# Side-chain replacements in an antibody Fv against Culicoides CSON004099

The surface covered by the Fv on CSON004099, a Culicoides protein, ran from a helix through an aspartate-bearing loop and a short strand into the next helix. It mixed exposed hydrophobic side chains with polar and acidic ones.

Target sequence: MVTYEELFAKIEAHINKADKTKERKVPYSYTFKLTKDGNVIKSYFIDLKNLTYKVGEHPADCTITLDHELMVKLGTGAMKAADALSQDLVSIEGKVELVMALETFIGQLNA

Starting design: VH: QVQLQQSGSELVRPGASVKLSCKASGYTFTYYTMHWVKQRPGQGLEWIGTILPFLRSTYYDEKFKNKATLTVDTSSSTAFMQLSSLTSEDSAVYFCTRLGYLGPGNRYFKYWGQGTLVTVSA VL: QAVVTQESALTTSPGETVTLTCRSSTGAVEGLYYANWVQEKPDHFFTGLIGDASIRAPGVPARFSGSLIGHKAALTITGAQTEDESVYFCALRYDGIWVFGGGTKLTVL

Structure prediction before any mutation:
């Protein structure tokens, strides 16, 4: 089973290998606040516009709070963002469109 | 000033269908899930399902999948629930209630409609 | 399917602290941190008090607090008032759906 640490290591590697000369298909920044039993246990900042990766909470275009196991399901494609939204499984600060834009990034990550 | 205004009571015969409405105001309708809840005397509350108007995506309790159909009209900020093949077990008060995913700590059923009484009588 | 269990009735007095509890028959822990508390006043007037186990909805008095205690969700009213006499429902998430408890009738004498 993939852990959230393994998922975010894969995300970091993907960002570090990205071609900076190409137009970003997902030009937004995200903070992911991962919970266990309702408590935030880890946060990650992912800036897909500027191609930066940081551990911790940072101001972002969209902040998403969700269970750490749900994050793995989304990141591996086992669950769609639309389903997580419709089932009220996430808490979002920002526009819902930015959560849907993550599907494009997840597709790139798993290609 | 979030308000959920539900349609009036219904008296219907077994086997018919009914479509209940819930008109929302005071917030951005498309950004919050709308949930439907059934209350029968002595039975407490039963969650039926949810619709996210932005995506028109729905999710149902298994026991209501063949009973209820949730839809929205975003131009009028109105949610609908159609109940089909009515039986006496469907006689209840039905509520709409809003839940949200926007902002920290917004997953609460704070706002409820006034309820619509459905009576199924031979 | 999961059954959500609440005390059927509780009695308290003005100024007292009272705690209502809510648990799933399956013991599923994930549903507890979504716990919602809803107040029903006479004539089917519902309003939400607590979401995400502990977050007060806007305008809810500070005397209402939500918490998790062991395998239960809890609603505590610190300094109960006569207007708090109501039926209180909890809702837990289980297997992708919401399940309501049977409600607790709170009497304030």

All structures and binding outcomes here were computed, with no affinity measurements behind them. Numbering is sequential along each chain. Binder residues are marked VH or VL, and unmarked residues belong to the target.

In the starting model, target D88 accepted hydrogen bonds from VH T33 and VH H35 and lay against VH L99 and VH R107. CDR-H2 covered A82, L85, S86 and V96, CDR-H3 followed the strand at S91 and I92, and VL reached Q87 and L89. Each round was built on and compared with the best design so far, called the reference.

## Round 1: VH Y101F and VH Y108T

One would expect the variant carrying VH Y101F and VH Y108T to bind more tightly than the starting design. In CDR-H3, VH F101 kept the tyrosine's packing against L85, I92 and V96 and its backbone hydrogen bond with I92, and also reached V90. Dropping the hydroxyl may have suited this hydrophobic patch. VH position 108 made no lasting contact with either side chain, but an indirect contribution could not be excluded. Both replacements were carried forward.

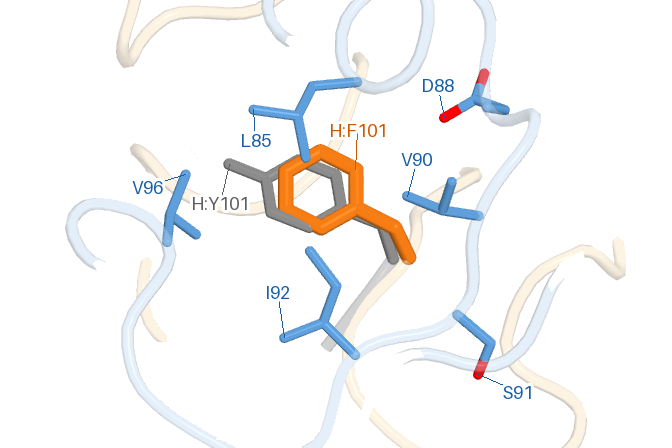
VH Y101F, with the old side chain in gray, the new one in orange, and target L85, D88, V90, S91, I92 and V96 in blue. The close-ups each come from a single predicted structure, whose polar contacts are dashed; the discussion ignores those that don't recur across predictions.

## Round 2: VH Y31H and VH L99R

Together, VH Y31H and VH L99R were expected to weaken binding. In CDR-H1, histidine preserved the tyrosine's contact with V96 and hydrogen bond to E97. In CDR-H3, arginine lay against D88 as leucine had and added a salt bridge, while VH R107 lost its packing there and VH Y59 its hydrogen bond to Q87. Arginine may have crowded an aspartate that already had partners, though neither replacement was tested alone. The reference stood.

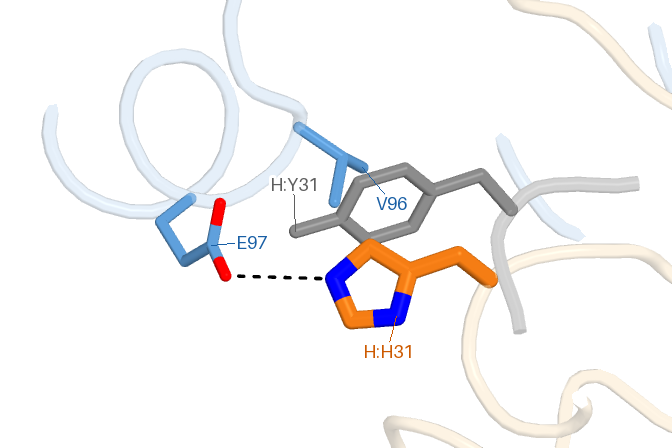
VH Y31H beside target V96 and E97.

## Round 3: VH T50L and VL Y34H

The entry for VH T50L with VL Y34H was a predicted regression from the reference. VH position 50, in CDR-H2, only grazed S86 as either threonine or leucine. In CDR-L1, VL Y34 had rested against L89, whereas the smaller, more polar histidine held no stable contact. VL R93 also lost a hydrogen bond to Q87. Uncovering L89 was a plausible cost, and the pair was dropped.

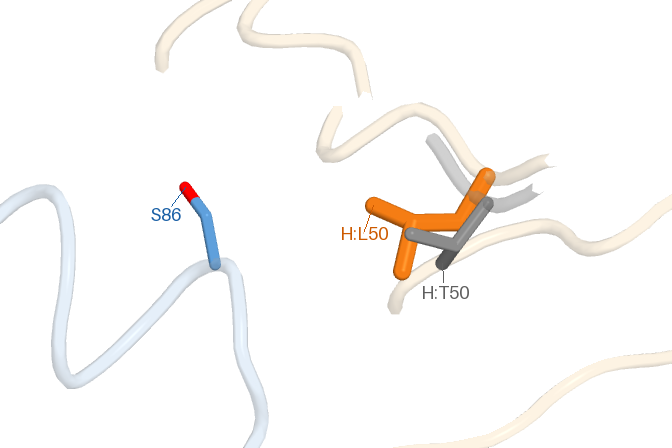
VH T50L beside target S86.

## Round 4: VH Y59G and VL Y34F

Against the reference, VH Y59G with VL Y34F was logged as equivalent in predicted binding. Glycine removed the CDR-H2 tyrosine's hydrogen bonds to D83 and Q87 and its packing against S86 and Q87. VL F34 still covered L89, so that contact did not need a hydroxyl. Either VH Y59 mattered less than its contacts suggested, or the replacements offset each other. Neither was kept.

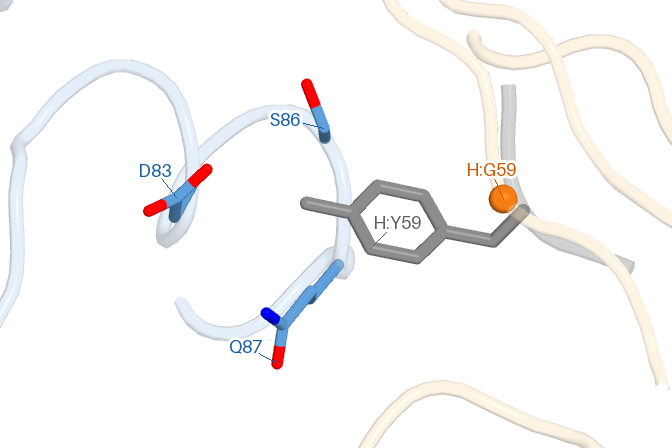
VH Y59G beside target D83, S86 and Q87.

## Round 5: VL R93T

The VL R93T variant was judged likely to bind about as well as the reference. The CDR-L3 arginine had hydrogen-bonded to Q87, including its backbone, and leaned on L89. The shorter threonine kept none of this, and the contacts did not explain why the loss was tolerated. Arginine stayed.

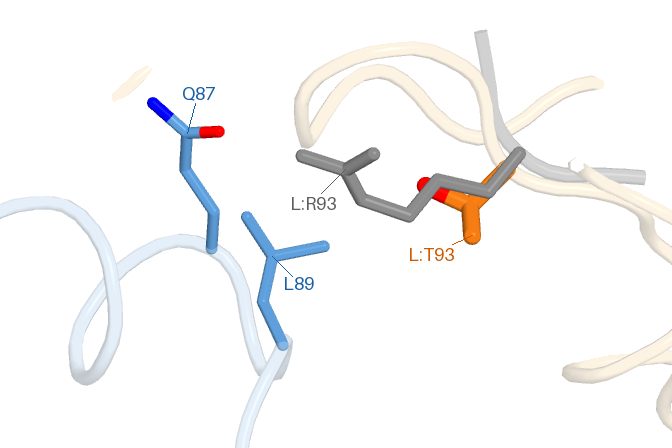
VL R93T beside target Q87 and L89.

## Round 6: VH P104Q

One would expect VH P104Q to bind just as tightly as the reference. This CDR-H3 proline had only brushed S91 and E93, and glutamine merely brushed E93, apparently finding no firm partner for its amide. Neighbouring VH G103 lost its backbone hydrogen bond to S91. The replacement was not adopted.

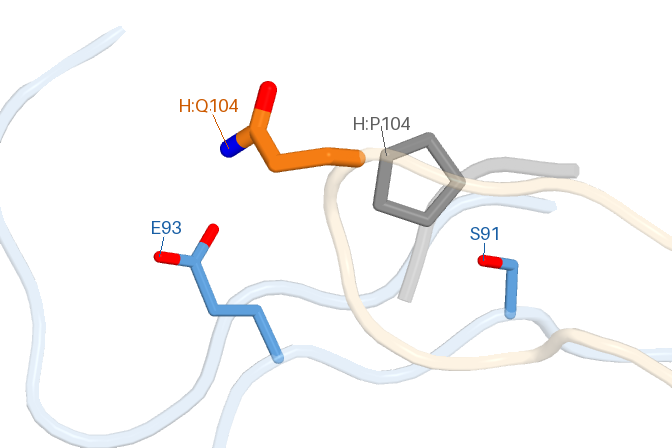
VH P104Q beside target S91 and E93.

## Round 7: VH Y59V and VL G96L

VH Y59V with VL G96L was expected to weaken binding. Valine gave up the tyrosine's hydrogen bonds and packing, retaining only a faint touch on Q87. In CDR-L3, leucine pressed against Q87, which glycine had scarcely reached, and VL R93 lost a hydrogen bond to that residue. Since losing the tyrosine had been tolerated in round 4, suspicion fell on the added bulk in VL, although valine could have carried its own cost. Both were discarded.

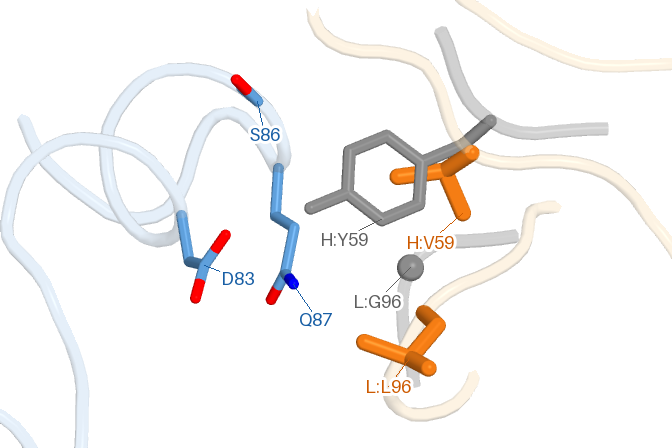
VH Y59V and VL G96L beside target D83, S86 and Q87.

## Round 8: VH L52P and VH G100T

The entry for VH L52P with VH G100T was a large predicted regression. In the reference, VH L52 in CDR-H2 lay against L85 and S86, and VH G100 in CDR-H3 skimmed D88. The variant could not be placed reliably on the target, so its contacts were unknown. Introducing proline or removing glycine restricts the backbone, and either might have distorted a loop. The reference was retained.

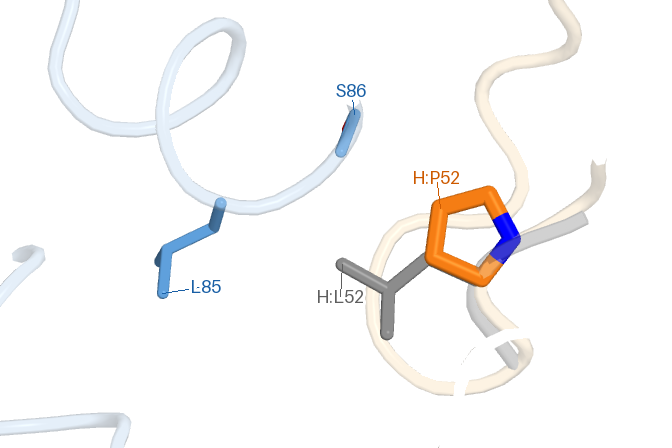
VH L52P beside target L85 and S86.

## Round 9: VH L52E

The VH L52E variant was predicted to bind far less avidly than the reference. Again no trustworthy binding pose emerged, this time after a single replacement. Leucine had covered L85 and S86, and burying a carboxylate against hydrophobic L85, on an already acidic surface, was probably costly. Leucine stayed.

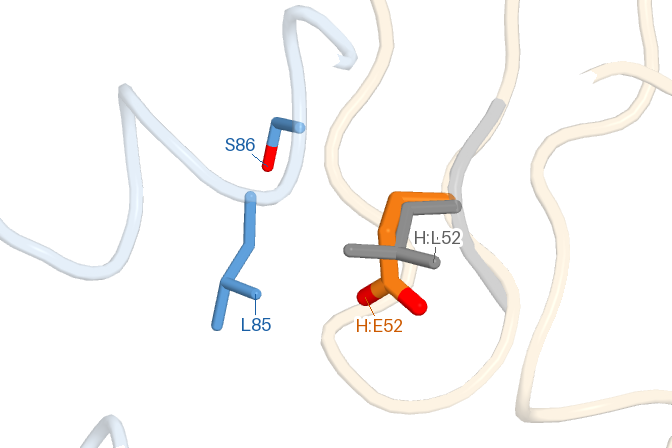
VH L52E, laid onto the earlier design's pose, beside target L85 and S86.

## Round 10: VH Y32R

One would expect VH Y32R to bind more tightly than the reference. The CDR-H1 tyrosine had made no persistent contact, whereas arginine just reached I92, and adjacent VH Y31 gained packing against K95. However, VH F101 lost its packing on L85 and I92 and its backbone hydrogen bond with I92. These mixed changes did not readily explain the gain. VH Y32R entered the reference.

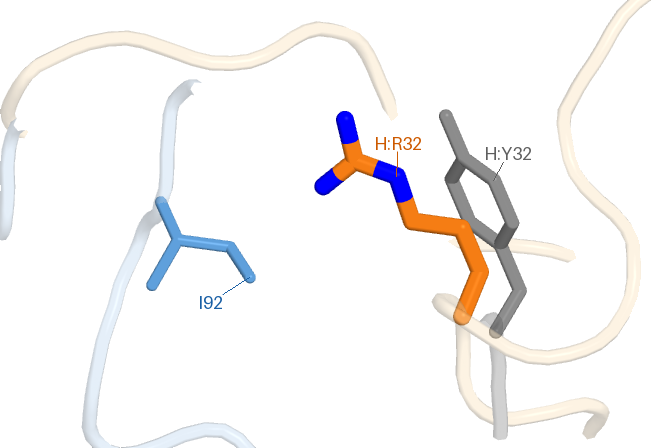
VH Y32R beside target I92.

## Round 11: VH T33S and VL G96S

VH T33S with VL G96S was expected to weaken binding. VH T33, in CDR-H1, had both hydrogen-bonded to and packed against D88, while serine only grazed L85, S86 and D88. Threonine's methyl group may have held its hydroxyl in position. VL S96 moved into closer contact with Q87 than glycine had, and VL R93 lost its bond to the Q87 backbone, echoing round 7. Either replacement could have been responsible, and neither was kept.

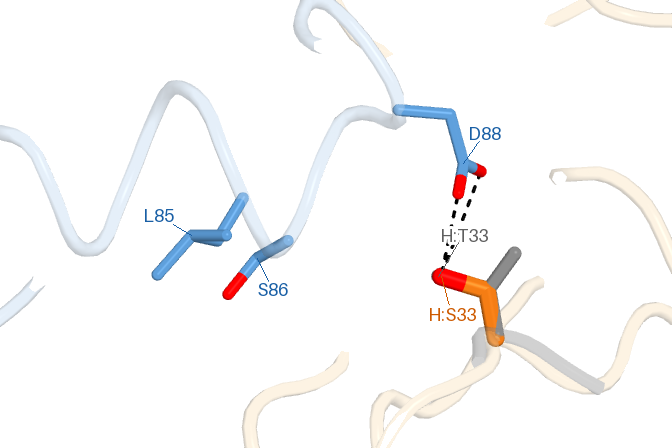
VH T33S beside target L85, S86 and D88.

## Round 12: VH L52F and VH L102N

The entry for VH L52F with VH L102N was a predicted improvement on the reference. Phenylalanine kept leucine's contacts with L85 and S86 and extended to V96. In CDR-H3, VH position 102 went from a marginal touch on S91 to no stable contact. A larger hydrophobic side chain spanning both helices offered a plausible explanation, though asparagine may also have suited a position facing away from the target. Both were carried forward.

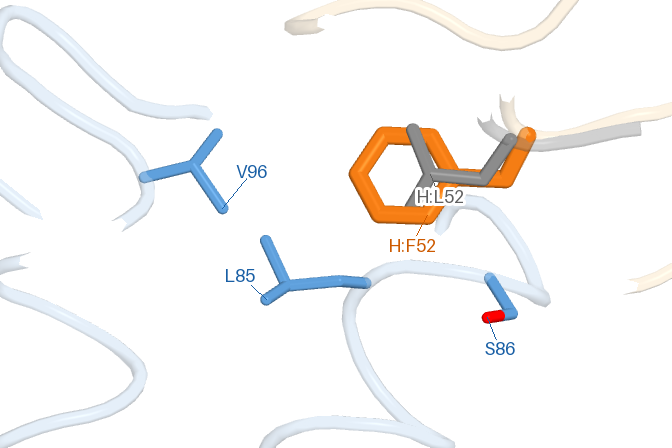
VH L52F beside target L85, S86 and V96.

## Round 13: VH Y59S and VH L99I

Against the reference, VH Y59S with VH L99I was logged as equivalent in predicted binding. Serine lost the tyrosine's contacts with S86 and Q87, and VH S57 lost its hydrogen bond to S86. Isoleucine lay against D88 as leucine had, while VH T33 gained packing on S86 and VH F101 on D88. As in round 4, the tyrosine appeared dispensable or its loss was compensated. The reference was unchanged.

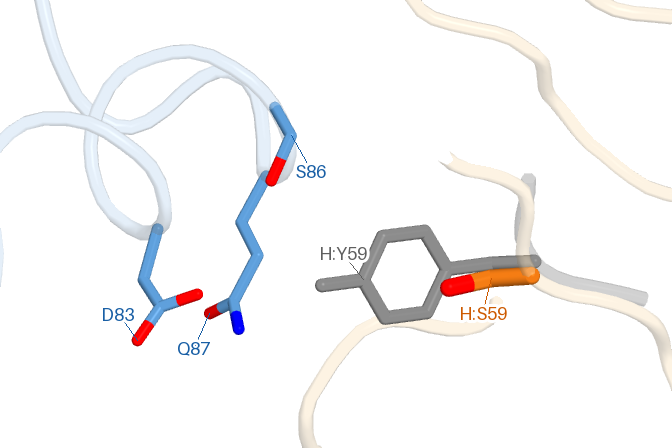
VH Y59S beside target D83, S86 and Q87.

## Round 14: VH P104N

The VH P104N variant was predicted to bind more avidly than the reference. Proline by now rested against V40, and asparagine did too. Nearby, the VH G103 backbone gained a hydrogen bond to K33, and VH N106 gained one to the G38 backbone. Asparagine may have let CDR-H3 settle against this edge. Simply removing proline had not helped in round 6, so the particular side chain or the intervening replacements probably mattered. VH P104N was kept.

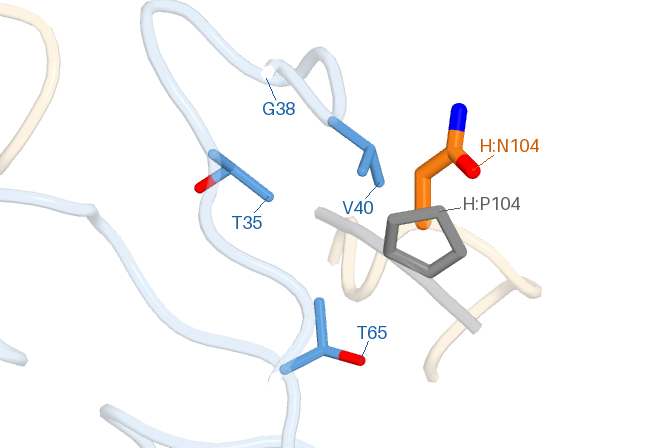
VH P104N beside target T35, G38, V40 and T65.

## The resulting design

The best design carried Y32R, L52F, Y101F, L102N, P104N and Y108T, all in VH. It was predicted to bind far better than the start, with a confidently modelled interface.

Final sequence: VH: QVQLQQSGSELVRPGASVKLSCKASGYTFTYRTMHWVKQRPGQGLEWIGTIFPFLRSTYYDEKFKNKATLTVDTSSSTAFMQLSSLTSEDSAVYFCTRLGFNGNGNRTFKYWGQGTLVTVSA VL: QAVVTQESALTTSPGETVTLTCRSSTGAVEGLYYANWVQEKPDHFFTGLIGDASIRAPGVPARFSGSLIGHKAALTITGAQTEDESVYFCALRYDGIWVFGGGTKLTVL

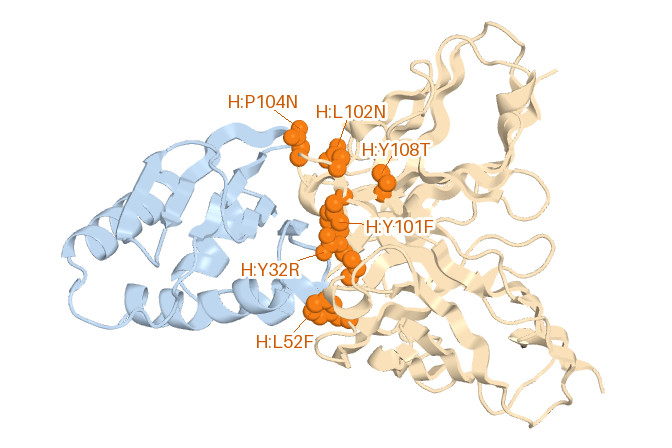
The whole final complex, with the target in pale blue, the binder in pale orange, and side chains that differ from the start as orange spheres.

## What this target wants from a binder

The predictions favored hydrophobic cover over L85 and V96, with phenylalanine at VH position 52 supported by aromatic VH Y31 and VH F54. Around D88, they favored keeping the hydrogen bonds from VH T33 and VH H35, with an aliphatic side chain at VH position 99. VH R32, which ended up bonded to the I92 backbone, and VH N104, against V40, each improved predicted binding as single replacements. Tyrosine or phenylalanine at VL position 34 covered L89, whereas VH Y59 and VL R93 appeared replaceable despite their contacts.

The clearest thing to avoid was an acidic side chain at VH position 52. On evidence from paired replacements only, the predictions also disfavored proline there, threonine at VH position 100, arginine at VH position 99 despite its salt bridge, and leucine or serine in place of VL G96.